# Design review: a helical minibinder against a SnoaL-like protein

The target was a SnoaL-like domain-containing protein from Bacteroidota. Its site spanned several neighboring strands, an adjoining loop and the end of the chain.

Target sequence: MKLPENIAGLIKAQNDSDSTAFANYFTAHATVSDEGSSYSGRDQIKEWIQAAAKKYTMQVTPIDFNQNGSKAKLTVEVSGSFPGSPAVMAYHLELDGNAISGLQITG

Starting binder, 72 residues: SENAETARRLLELMRRYAERAIELAREMIRTGSADDPANIQELRMLMSSLQRLYPALMERLQQIQEEEEEQQ

Co-folded model of the target and the binder:
């Protein structure tokens, strides 16, 4: 599947548990929304993804990607140690050039 | 085409998730465990996954139809 380099890199950083690299794909004031919680700025995003990786031990496999202007949707399969694995989730992305200014995960 | 390849992959995934849901439903019926919270939650996750795959597939099918119309 073809992915823009920034999107492929984001997923690789998540799968490698590289929270610093993950956070650096975002703009300085980017927001992440996940399960009703919101995280703003690279420091909070780094801490969020670190905590999520510790909780679930997951691997994310891209399934489909669509982009219309500055908005994109990445459909992924997530497998790991959680009950009901694997499952399909959606990453809703707001882009600012090659950086990510917003991420909302639904699943 | 790329749209056709992606649609095939999405359809295969939908089939796998549907099969998991059917097998779970069969076991719940066979064992009388339809009210087991763990079974209900697993079925919910399978159905949620299918609900995300469906619009992804529909978007790809629409793009395939648009490709065919452009070639006429």
């Amino acid at each position: 599947m073809k992915l823009p380099e920034n999107i492929a890199g984001l997923i690789k950083a998540q799968n490698d548990s590289d929270s610093t690299a993950f956070a650096n794909y975002f703009t300085a004031h980017a927001t992440v929304s996940d399960e009703g919680s919101s995280y703003s700025g690279r420091d909070q995003i780094k801490e969020w993804i670190q905590a999520a990786a510790k909780k679930y031990t997951m691997q994310v496999t891209p399934i489909d990607f669509n982009q219309n202007g500055s908005k994109a949707k990445l459909t992924v399969e997530v497998s790991g140690s959680f009950p009901g694995s694997p499952a399909v989730m959606a990453y809703h992305l707001e882009l600012d050039g090659n950086a990510i200014s917003g991420l909302q995960i639904t699943g | 085409s790329e749209n056709a390849e992606t649609a095939r992959r999405l359809l295969e995934l939908m089939r796998r998730y549907a099969e998991r849901a059917i097998e779970l439903a069969r076991e719940m019926i066979r064992t009388g465990s339809a009210d087991d919270p763990a079974n209900i939650q697993e079925l919910r996750m399978l159905m949620s996954s299918l609900q995300r795959l469906y619009p992804a597939l529909m978007e790809r099918l629409q793009q395939i139809q648009e490709e065919e119309e452009e070639q006429q």

On the target, I63 through N66 formed one side of the site, while the F82–P86 loop, the A87–A90 strand and the terminal T106 and G107 formed the other. All structures and effects on binding described here came from computational prediction, with no laboratory measurement. Each variant was compared with its parent, the best design up to that point, and changes were carried forward only where stated.

## The two helices along the strands and loop

The first variant, L10F with E59A, was predicted to bind more weakly. In helix 1, phenylalanine extended the leucine's contact with target I63 to D64, while in helix 2, alanine gave up a hydrogen bond to target N66. Binder R20, M45 and R52 also lost contacts with target P86, P83 and T106, respectively, suggesting that the local gain came at a cost across the site.

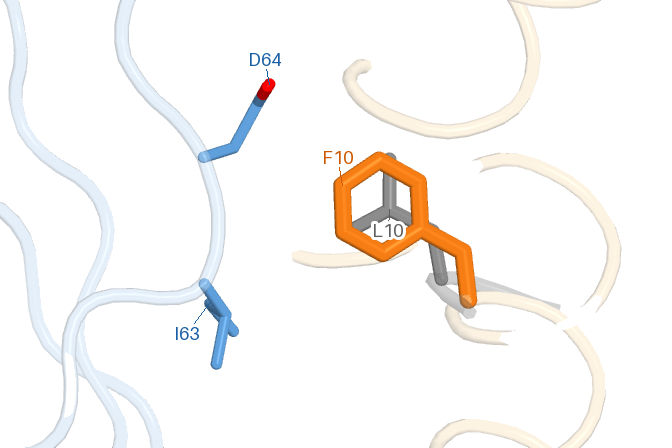
Binder change L10F beside target I63 and D64, with the old side chain in gray, the new one in orange and target residues in blue. In every panel, a dashed line is a polar contact in that particular model; some don't hold up in repeat predictions, and the text doesn't count them.

With L13K and L53W, predicted affinity fell sharply. The parent's leucines, one on each helix, had rested against target I63 and V88, and the variant could not be placed reliably. A charge beside isoleucine or a bulky indole against valine could each have spoiled a nonpolar fit.

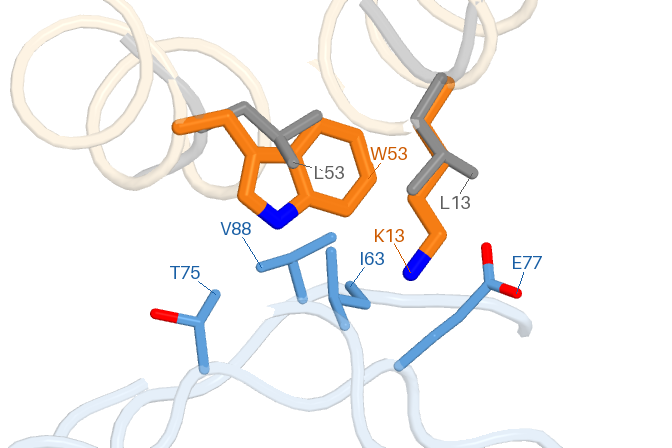
Binder changes L13K and L53W, laid onto the parent's pose, with target I63, T75, E77 and V88.

T6N with N39A left predicted affinity about the same. Binder position 6 only grazed target D64 as either residue, and position 39 had no lasting contact. New contacts elsewhere, from binder A56 to target D64 and binder Q63 to target N66, brought no evident benefit.

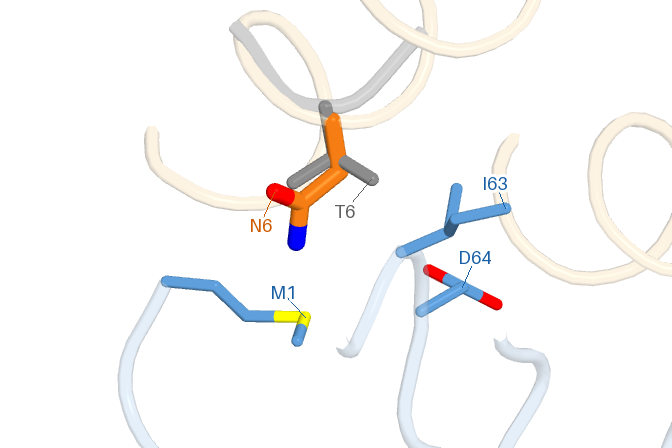
Binder change T6N with target M1, I63 and D64.

The pairing of R20F and E59Q was computed to be strongly unfavorable. Binder R20 had lain against target P86 and hydrogen-bonded to the backbone of G84 and P86, bonds that a phenyl ring cannot make. No dependable pose emerged, but losing the arginine seemed the likelier cause, since glutamine could in principle still have bonded to target N66.

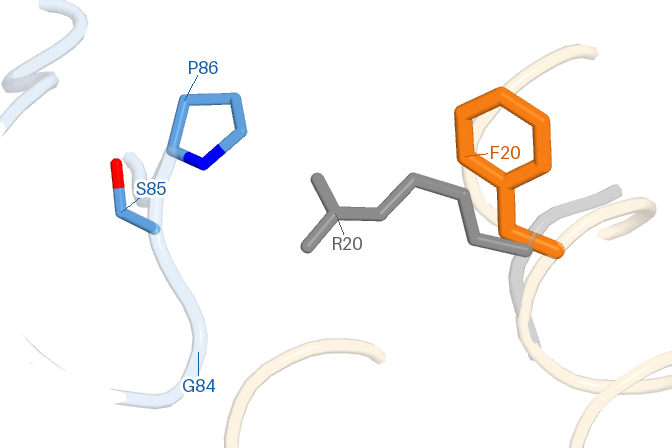
Binder change R20F, laid onto the parent's pose, with target G84, S85 and P86.

Y17F together with R60L was expected to reduce affinity greatly. Binder Y17 had hydrogen-bonded to target E77 and the backbone of P86 and A87, while binder R60 had formed a salt bridge with target D64 and a bond to the F65 backbone. The changes removed both the hydroxyl and the guanidinium group, and with the variant's placement uncertain, their effects could not be separated.

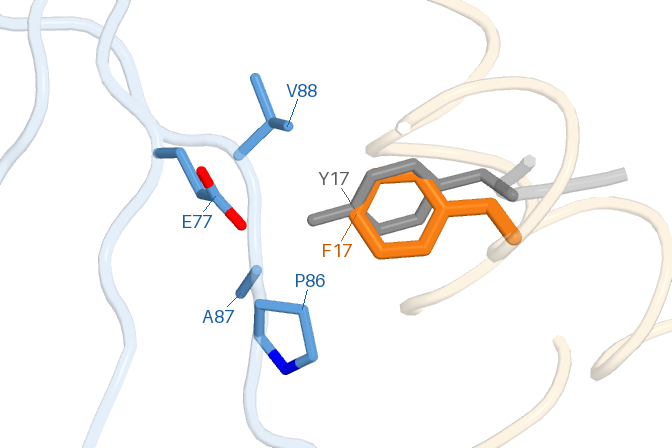
Binder change Y17F with target E77, P86, A87 and V88.

## Around target I63, D64 and N66

Predicted affinity fell with R9P and R60H. Histidine hydrogen-bonded to target D64 but lacked the arginine's salt bridge and its bond to the F65 backbone. Binder R9 had only brushed target M1 and I63, so any harm from proline probably came from its tendency to disrupt a helix. A new salt bridge between binder R16 and target E77 did not compensate.

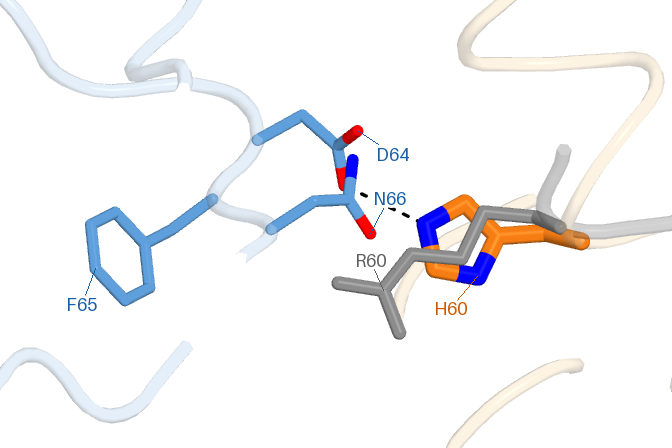
Binder change R60H with target D64, F65 and N66.

R9Y with E59T was computed to be roughly neutral. Tyrosine settled against target I63, whereas threonine kept only a faint contact with target N66 in place of the hydrogen bond. Packing of binder L10 on target I63 and of binder Y17 on target E77 also lapsed, so gains and losses may have canceled.

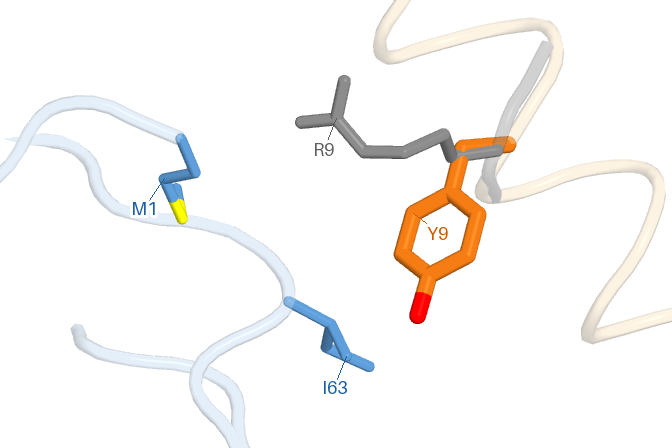
Binder change R9Y with target M1 and I63.

The variant carrying R60E and Q63T was predicted to bind about as tightly as the parent. Glutamate replaced the salt bridge to target D64 with a close approach of like charges, and binder position 63 stayed out of steady contact. New contacts, including binder E2 bonding to the backbone of target K2, may have offset the repulsion. The salt bridge appeared dispensable in this setting.

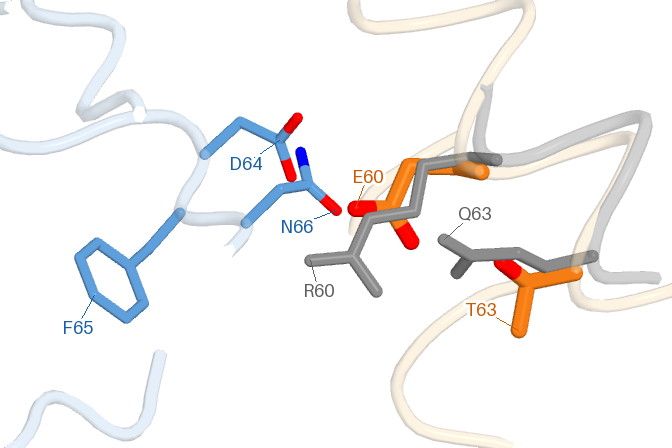
Binder changes R60E and Q63T with target D64, F65 and N66.

## The center of the site at target V88

Y17L with R52N was expected to reduce affinity. Asparagine retained the arginine's contacts with target V88 and M89 and hydrogen-bonded to V88 and T106. Leucine, however, scarcely reached V88 and made none of the tyrosine's hydrogen bonds. Binder L10, L13 and R20 lost contacts too, pointing to a loosened helix 1.

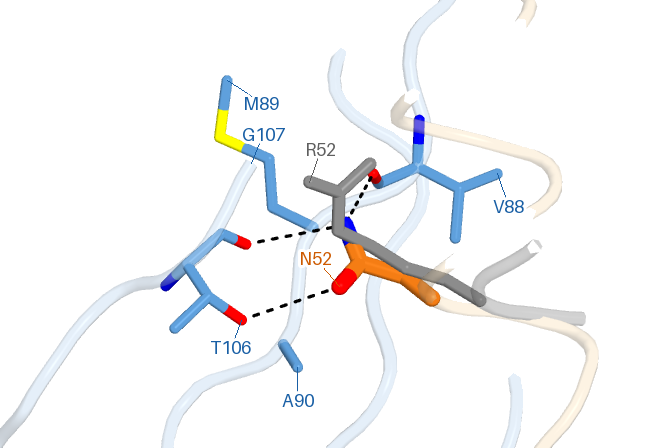
Binder change R52N with target V88, M89, A90, T106 and G107.

Combining R52S and L53K lowered predicted affinity steeply. Both original residues had leaned on target V88, and no trustworthy arrangement was found for the variant. Serine offered less surface and lysine brought a charge to a nonpolar contact, either of which could have weakened the hold of helix 2.

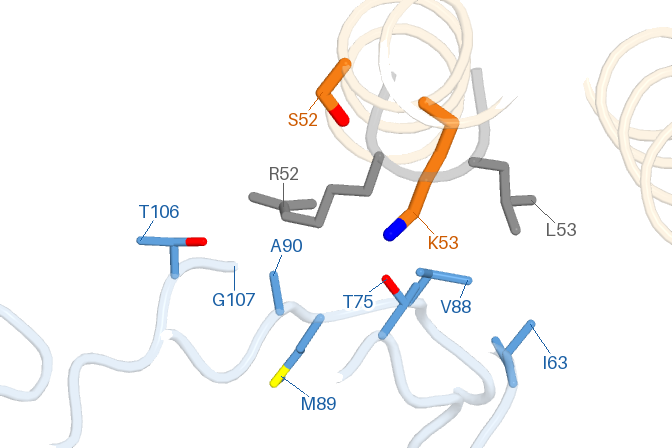
Binder changes R52S and L53K, laid onto the parent's pose, with target residues including V88, M89 and T106.

L13I with A56Y was computed to be highly unfavorable. In the parent, L13 had contacted target I63, and the small A56 had sat just within reach of target D64 and T75. The variant's binding geometry was unresolved. Tyrosine may have been too large for that gap, although the branched isoleucine could also have disturbed helix 1.

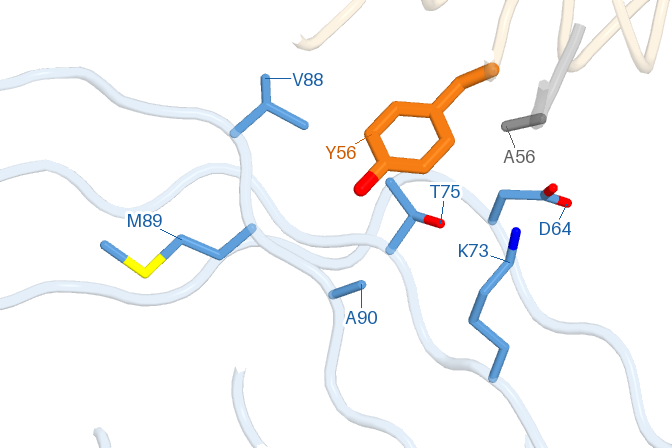
Binder change A56Y with target residues including D64, K73 and T75.

## Helix 2, from the loop to the strands

Predicted affinity rose with E42A and E59I, and this variant became the parent. Isoleucine traded the hydrogen bond to target N66 for packing against it, and alanine lightly touched target P83 and G84, where glutamate had made no stable contact. Binder R20 gained a bond to the target S85 backbone and binder M45 reached target A87, although binder L10 and Y17 lost some contacts. A closer fit at the loop was plausible, but neither change was tested alone.

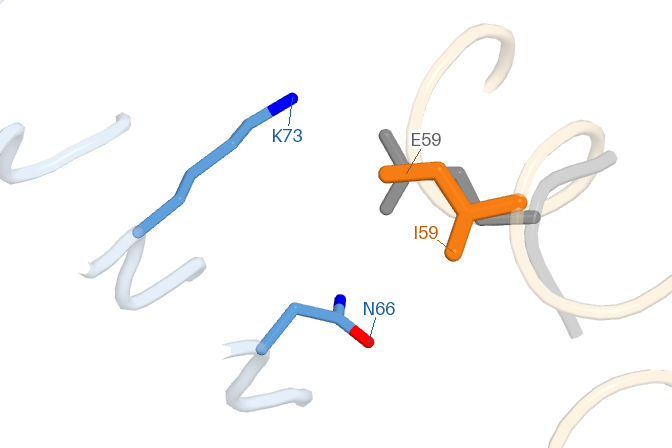
Binder change E59I with target N66 and K73.

Q41R with R52A made little difference to predicted affinity. Binder position 41 lost its contact with target P83, which binder M45 picked up. Alanine still lay against target V88 and M89 without the arginine's hydrogen bonds to V88 and T106, suggesting that those bonds were not essential.

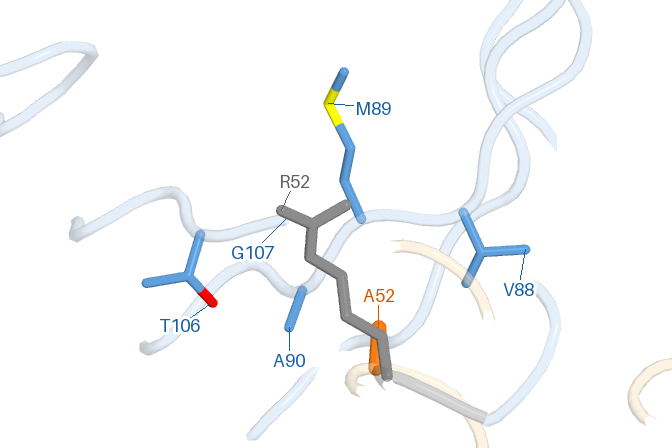
Binder change R52A with target V88, M89, A90, T106 and G107.

T6S and A56T together were predicted to weaken binding. Position 6 remained marginal beside target D64, while the new threonine at 56 pressed against that residue. Binder R52 lost its bonds to the backbone of target V88 and T106, and binder M45 left target A87. Even modest added bulk at position 56 may have shifted helix 2.

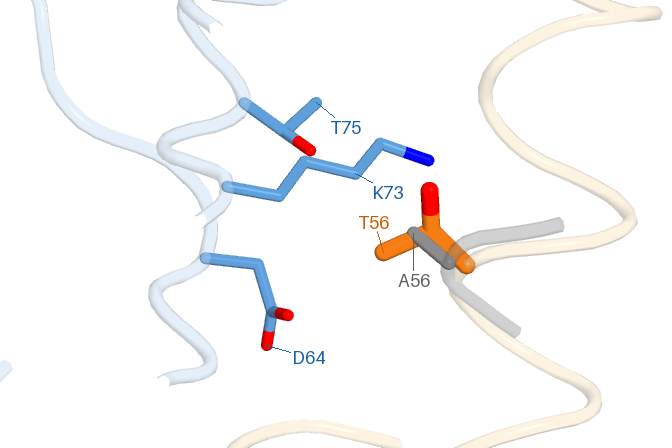
Binder change A56T with target D64, K73 and T75.

## Around target T106 and G107

The variant with R52Y and L53F was predicted to bind far more weakly. Tyrosine contacted target V88, A90 and G107 and hydrogen-bonded to T106 and G107, though it lost M89. Phenylalanine met target V88 as leucine had. These contacts did not explain so large a drop.

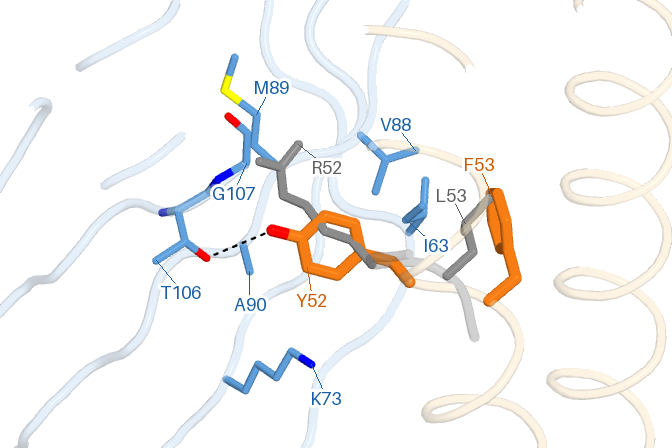
Binder changes R52Y and L53F with target residues including V88, A90, T106 and G107.

D35N with R52E was expected to enhance affinity, and both changes were carried into a new parent. Glutamate kept the contacts with target V88 and M89 and a hydrogen bond to T106. It added packing against T106 and G107, and bonded to the G107 backbone instead of those of V88 and T106. Binder position 35, in a loop, made no persistent contact before or after. A better fit at the target's chain end was a reasonable inference, though an indirect contribution from D35N remained possible.

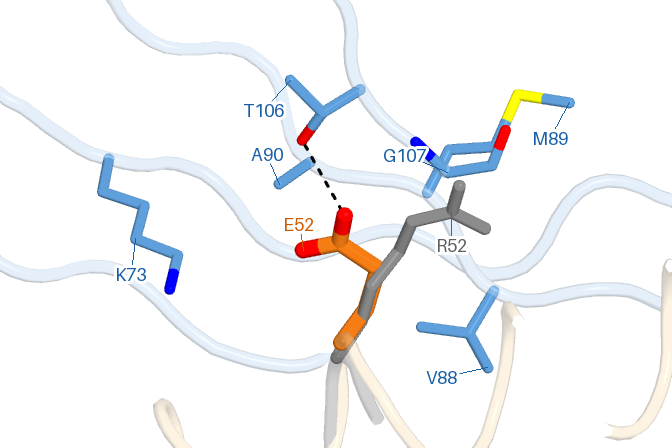
Binder change R52E with target residues including V88, M89, T106 and G107.

## The target loop and its neighbors

A38E with S48G was computed to have little net effect. Glutamate made fuller contact with target P83 than alanine had, while glycine only skimmed target G107, against which serine had rested. The two effects may have balanced.

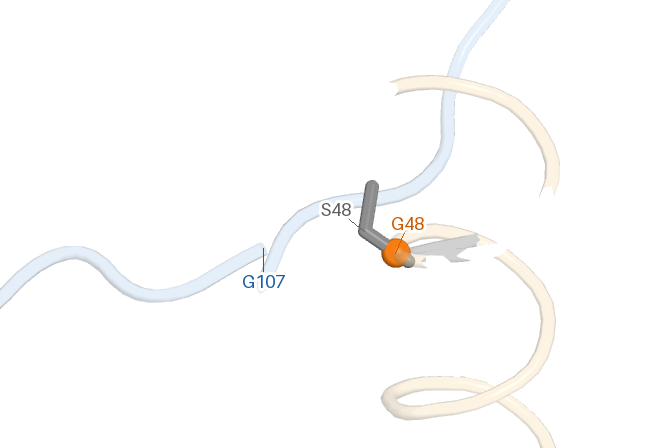
Binder change S48G with target G107.

T6Y with Y17L was computed to be unfavorable. The new tyrosine made only glancing contacts with target M1, K2, I63 and D64. Leucine gave up the hydrogen bonds to target E77 and P86 and most of the packing along P86–V88, and binder L13 and R20 again lost contacts. The resemblance to the earlier Y17L variant suggested that Y17 helped seat helix 1.

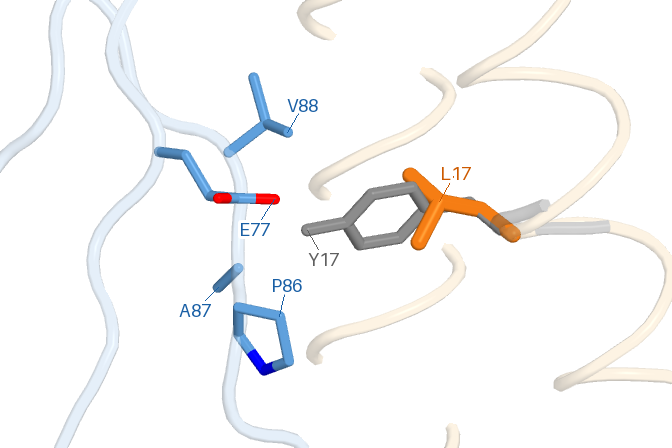
Binder change Y17L with target E77, P86, A87 and V88.

## The whole interface

The best design carried E42A and E59I together with D35N and R52E. It was predicted to bind far more tightly than the starting binder, and its interface was modeled with confidence.

Final binder: SENAETARRLLELMRRYAERAIELAREMIRTGSANDPANIQALRMLMSSLQELYPALMIRLQQIQEEEEEQQ

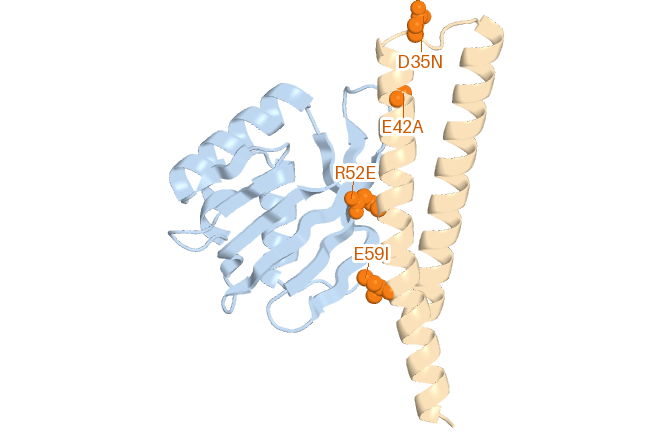
The final complex, with the target in pale blue, the binder in pale orange and side chains that differ from the start as orange spheres.

On helix 1, the predictions favored leucine at 13 against target I63, tyrosine at 17 to bond with target E77 and cover P86–V88, and arginine at 20 to donate hydrogen bonds to the target's G84–P86 backbone. On helix 2, they favored leucine at 53 against target V88 and a small alanine at 56. Binder M45, against target F82, G84 and A87, and binder S49, bonded to the target V88 backbone, also carried the interface but were never varied.

The predicted gains came with alanine at 42 beside target P83, isoleucine at 59 near target N66, and glutamate at 52 against target T106 and G107. Position 52 also tolerated alanine, and binder R60, although it retained its salt bridge to target D64, could be replaced in one variant without a predicted cost.

The predictions disfavored variants that replaced Y17 or R20, put lysine or isoleucine at 13, placed an aromatic ring or lysine at 53, enlarged A56 or introduced proline into helix 1. Because every variant carried two changes, these preferences remained inferences, best supported where the pattern recurred, as it did for keeping L13, Y17, L53 and A56.